The target was a DUF4160 domain-containing protein from Pseudomonadota.

Target sequence: MNTIYRDGKVKISVYADHAPVHFHVRTPDGDSAVDLATMTELAGHANRKLLAKAITWALANRPVIQAEWDKLNGA

Starting minibinder sequence: NNNVENFSPKQKIILIAIYIVLGILTAIIEDDDAPLEKSLKKLKKLLKYTKKLRKAASKYPDLHSAASILIAILNILIDYLKDEIKAAQ

Predicted complex (target, then binder):
């Protein structure tokens, strides 16, 4: 696991895991897995405002997330 | 930015508009002091513009996808604010 973004109470982390390429939005109230290509919530119940903030960052920084996925997962 | 080397003038204008929407969205999210109803009104207006932007991007898959993601973010926030306003009544 590597945390690539922190802003207040929200974190974005990438794990060594199988496709599809995804990231985790971690909040005090819960976590969500988000598909990188579509930005759709795959699973979880992260705080809605913090989730929206994280996805907004992720949309602007997709190459950063992709690079960390590739580093941890070899693809 | 760096992935737009072959964009036409129309595609560049749409891309600029996407970045403007992203900036306005970010500003709304970061304004912790705004009344919830004011933020909701701004988000609904931004949603209307972003839907028009997605329609304009219909022939450009990457731009259409970016606009679709912005619409999804806007709907999450709109639903969240609606629930918060209702809970405060």

None of these binders was made or assayed; all structures and binding effects are computed predictions.

## Candidate 1: I29Y

I29, on the binder's first helix, rested against target K53 and was replaced with tyrosine. Scoring placed I29Y about level in predicted binding with the starting design, which remained the running best. Y29 kept the K53 contact and hydrogen-bonded to target D7. Binder I28 gained a backbone hydrogen bond to target K49 and contact with K53, while binder E30 no longer lay near the like-charged D7. These apparent gains brought no clear net benefit.

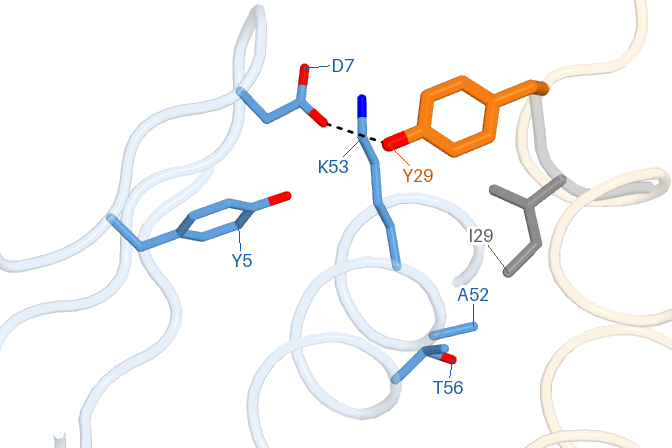
I29Y, with the old side chain in gray, the new in orange and target residues, including D7 and K53, in blue. Each close-up shows one of several predicted models, with close polar atoms joined by dashes; the text follows the consensus of the predictions, so the two can differ.

## Candidate 2: I69M

On the binder's third helix, I69 packed against target T38, M39 and L59. Judged against the running best, the I69M variant's predicted hold was looser. No reliable pose emerged, but a flexible, unbranched methionine may have fitted this patch less well than isoleucine.

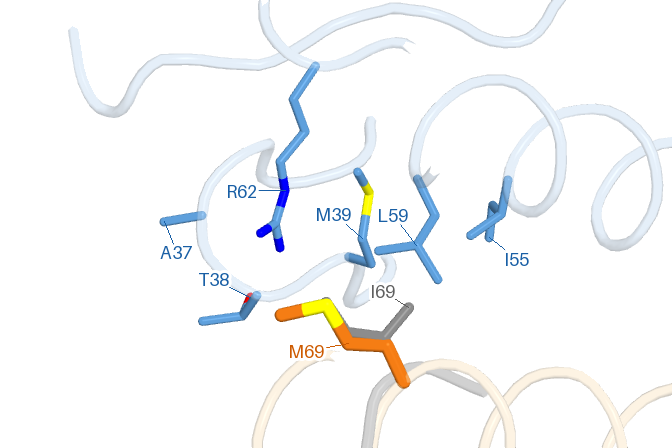
I69M beside target T38, M39 and L59.

## Candidate 3: L22K

L22, on the binder's first helix, only grazed target T56 and A60. Were L22K adopted, the target was expected to be held far more weakly. The variant could not be placed with confidence. Lysine plausibly brought a charge to a spot with no partner to offset it.

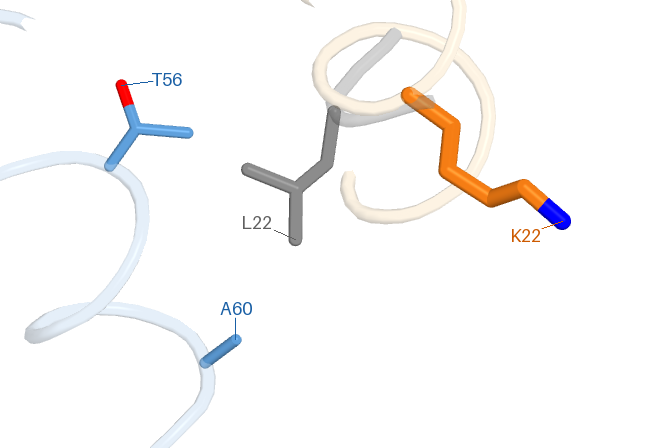
L22K laid onto the earlier design's pose, near target T56 and A60.

## Candidate 4: L22N

The same binder leucine, lightly touching target T56 and A60, became asparagine. Computed binding put L22N far below the running best. The pose was again uncertain. Since asparagine is neutral, the loss of nonpolar surface offered an explanation that covered both it and lysine.

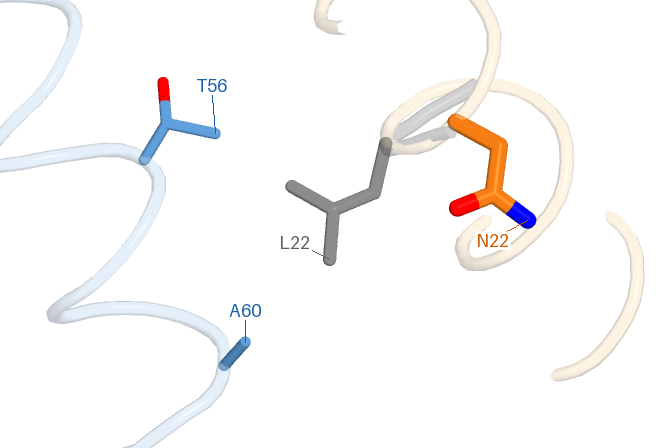
L22N superimposed on the earlier design's pose, with target T56 and A60.

## Candidate 5: I29V

I29V removed one carbon from the binder side chain lying against target K53. Compared with the running best, the variant's modelled hold was far looser. Valine may have been too short to pack there, though without a dependable pose the size of the loss went unexplained.

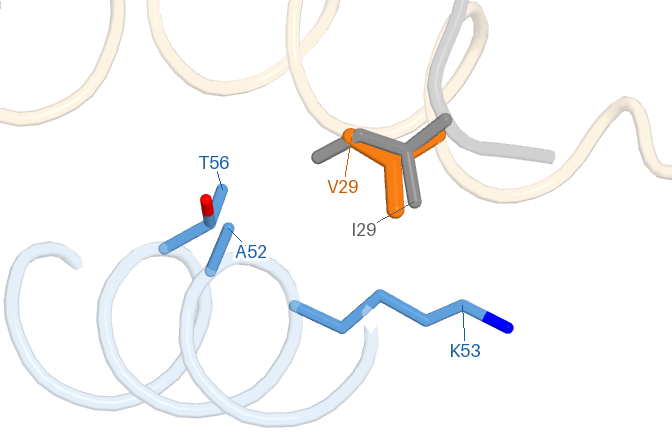
I29V with target A52, K53 and T56.

## Candidate 6: E30D

E30, on the binder's first helix, formed a salt bridge with target K53 but also lay near the negative charge of target D7. With E30D adopted, the target was predicted to be held more tightly, and this candidate became the running best. D30 retained both the bridge and the unfavorable neighbor, so the contacts did not explain the gain. A shorter side chain may have given up less freedom in forming the ion pair.

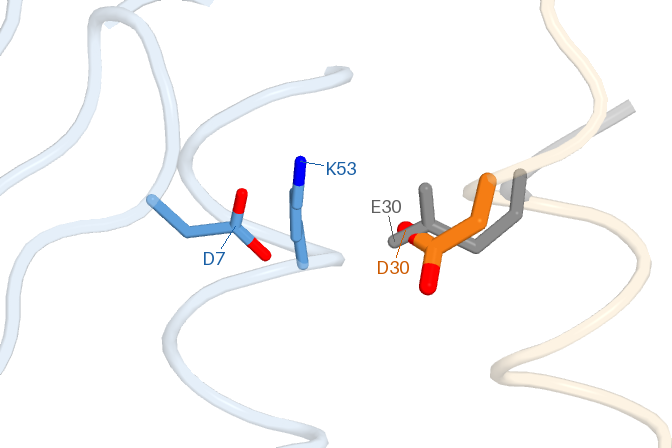
E30D near target D7 and K53.

## Candidate 7: L22M

In the new running best, binder L22 packed against target T56, L59 and A60. Scoring placed L22M far above that design in predicted binding, and the substitution was carried forward. M22 lay against T56 and L59, while binder I29 gained contact with target A52. Methionine preserved the nonpolar character, and its different shape perhaps let the first helix settle better against the target.

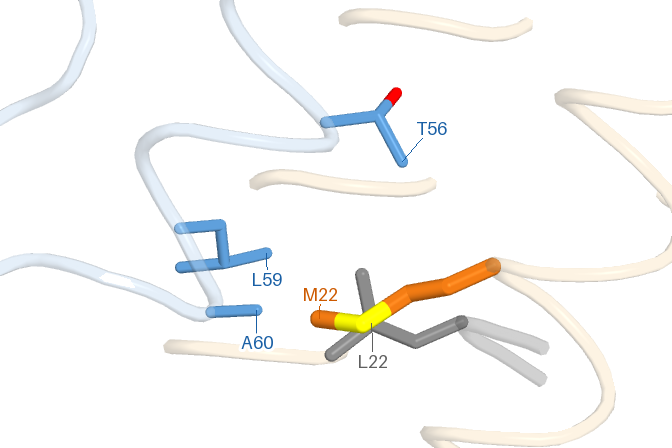
L22M alongside target T56, L59 and A60.

## Candidate 8: D30I

Binder D30, paired with target K53 and close to target D7, was exchanged for isoleucine. Judged against the running best, the D30I variant's computed hold was far looser. I30 merely brushed K53, and binder M22 lost its packing on target T56. The salt bridge was apparently worth much more than relief from the nearby like charge.

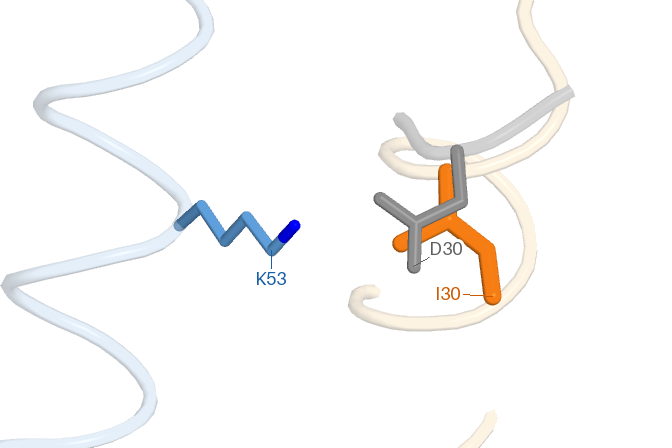
D30I next to target K53.

## Candidate 9: I73T

I73, on the binder's third helix, sat against target A52 and I55. Adopting I73T was expected to hold the target more tightly, and the variant became the running best. T73 kept the A52 contact but gave up I55. Reduced contact did not itself explain the improvement; possibly the smaller side chain eased crowding between the helices.

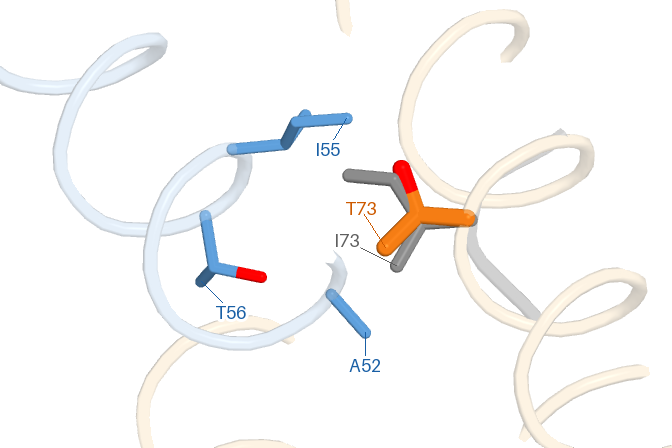
I73T with target A52, I55 and T56.

## Candidate 10: M22S

Binder M22, which rested on target T56 and L59, was changed to serine. The prediction ranked M22S below the running best. S22 made only glancing contact with T56, suggesting that a short, polar side chain could not cover the surface that methionine had reached.

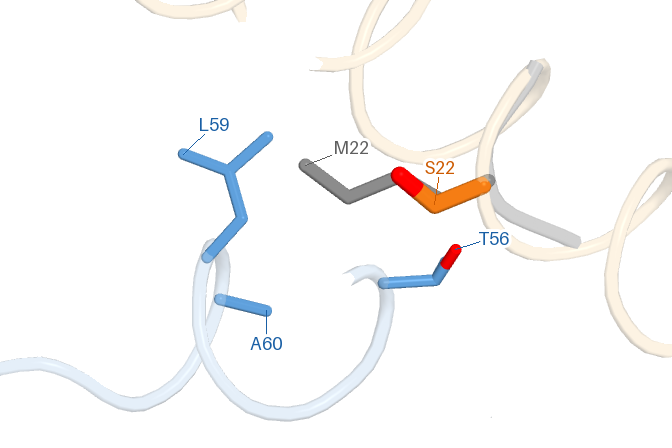
M22S near target T56, L59 and A60.

## Candidate 11: I69R

Arginine replaced binder I69, which in the running best contacted target M39 and L59. The I69R variant's predicted hold was far looser than that design's. The binder took a different pose, with R69 against target T40. The long, charged side chain was probably a poor match for the hydrophobic patch.

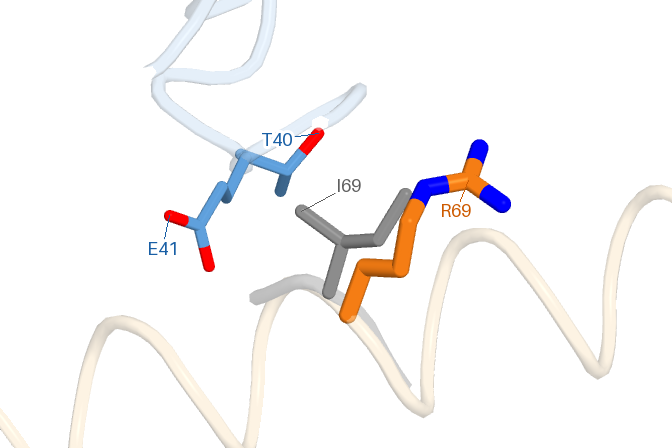
I69R with target T40 and E41, the old binder laid onto the new pose.

## Candidate 12: M22E

M22E put an acidic residue where the binder's methionine had met target T56 and L59. Were it adopted, the target was predicted to be held far more weakly. No trustworthy pose was obtained. With lysine and glutamate both disfavored, the likely problem was the cost of stripping water from a charge of either sign.

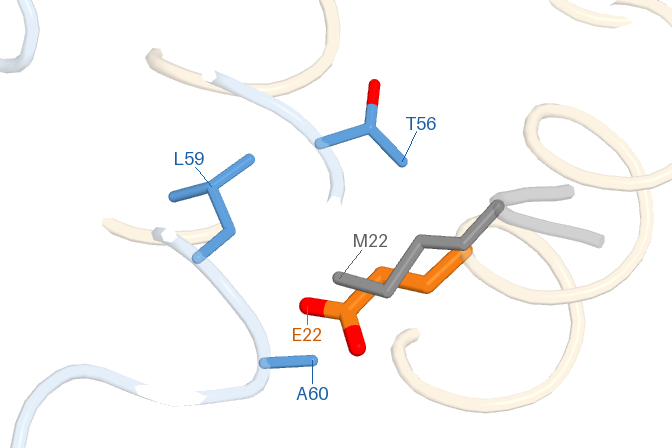
M22E beside target T56, L59 and A60.

## Candidate 13: I29M

Binder I29, by now nestled against target K49, A52 and K53, became methionine. Scoring placed I29M below the running best in predicted affinity. M29 kept A52 and K53 but lost K49. As valine had also fared poorly while tyrosine was tolerated, fit seemed to matter here beyond hydrophobicity alone.

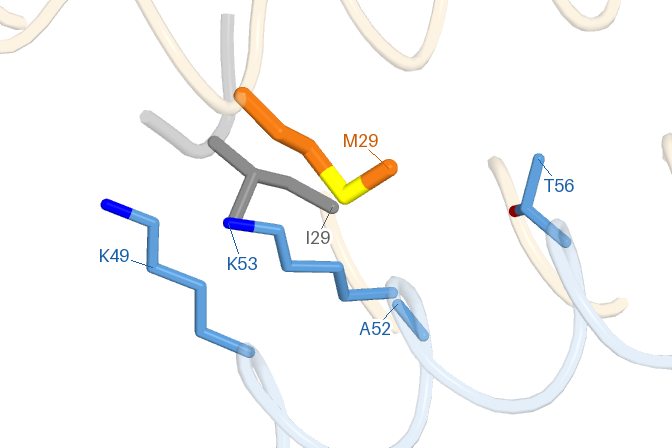
I29M among target K49, A52, K53 and T56.

## Candidate 14: M22I

Isoleucine took the place of binder M22 and its contacts with target T56 and L59. Against the running best, the M22I variant's modelled hold was neither clearly firmer nor looser, so methionine stayed. I22 packed on target L59 and A60, and binder I69 gained target T38. However, binder I29 lost target K49 and A52, and binder A66 lost L59. The gains and losses may have roughly cancelled.

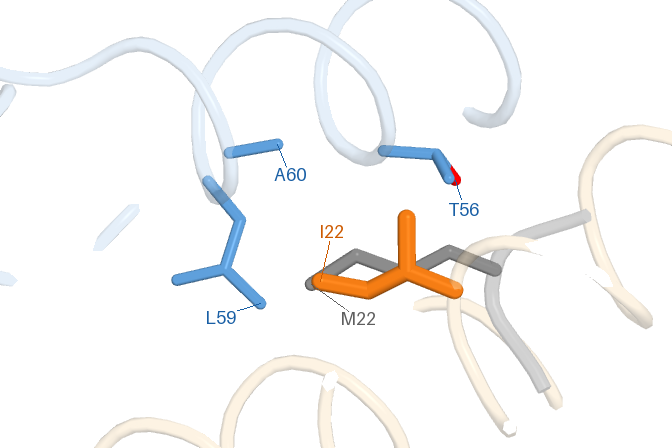
M22I with target T56, L59 and A60.

## Candidate 15: L43A

L43, on the binder's second helix, had no lasting contact with the target. With L43A adopted, the target was expected to be held more tightly, making this the running best. A43 had no consistent target contact either, and target K49 lost both its salt bridge to binder D32 and its packing with binder L77. The contacts did not account for the gain, which may have come indirectly from a shift among the binder's helices.

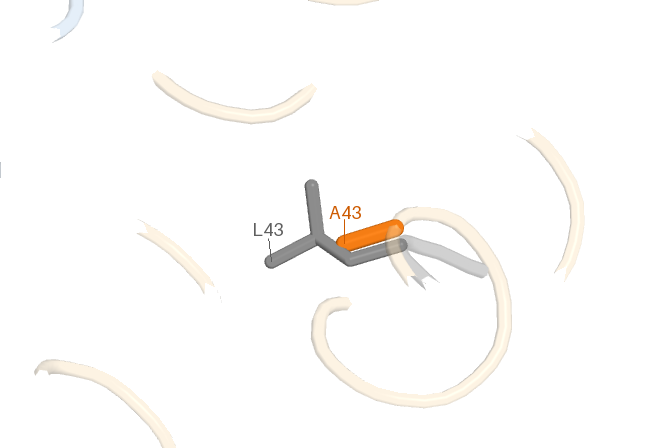
L43A, with no target residue close enough to be drawn.

## Candidate 16: K41Q

K41, also on the binder's second helix and without a persistent target contact, was changed to glutamine. Computed binding put K41Q about level with the running best, and it was not kept. Q41 likewise found no steady partner on the target, so the charge there probably mattered little to recognition.

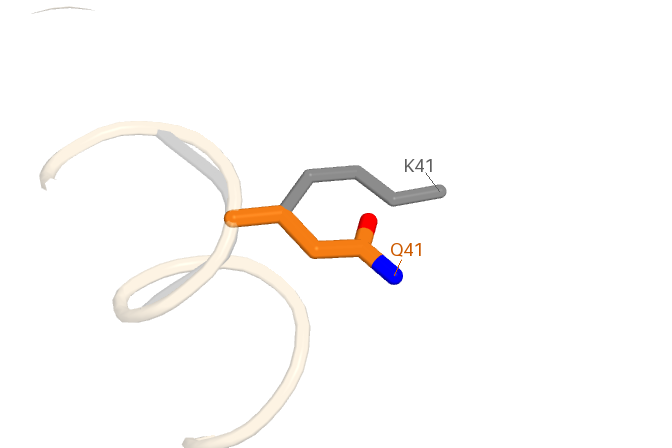
K41Q, with no target residue within drawing range.

## The resulting design

The best design overall combined L22M, E30D, L43A and I73T. Its predicted binding was far better than the starting design's, and its interface was modelled with confidence.

Final sequence: NNNVENFSPKQKIILIAIYIVMGILTAIIDDDDAPLEKSLKKAKKLLKYTKKLRKAASKYPDLHSAASILIATLNILIDYLKDEIKAAQ

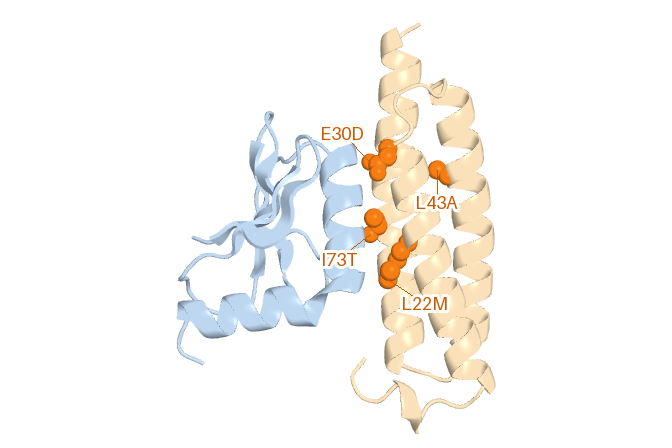
The whole final complex, with the target in pale blue, the binder in pale orange and side chains that differ from the start as orange spheres.

The predictions favored a binder whose first and third helices covered the target's helical face from R48 to A60. Binder position 22, over target T56, L59 and A60, did best with methionine or isoleucine; leucine was less suitable, and polar or charged residues were disfavored. Position 29, against target K49, A52 and K53, preferred isoleucine to valine or methionine and tolerated tyrosine. Position 30 called for an acid to pair with target K53, preferably aspartate, and did poorly with isoleucine.

On the binder's third helix, the predictions favored isoleucine over methionine or arginine at position 69, against target M39 and L59, and the smaller threonine over isoleucine at position 73, against target A52. Binder A66 and L70 on target L59, binder I76 on target R48, and binder Y80 on target R48 and K49 completed the interface but were never varied. Away from the contact surface, alanine was favored over leucine at binder position 43. Throughout, well-fitted nonpolar packing and the salt bridge to target K53 appeared to matter more to predicted binding than simply adding contacts.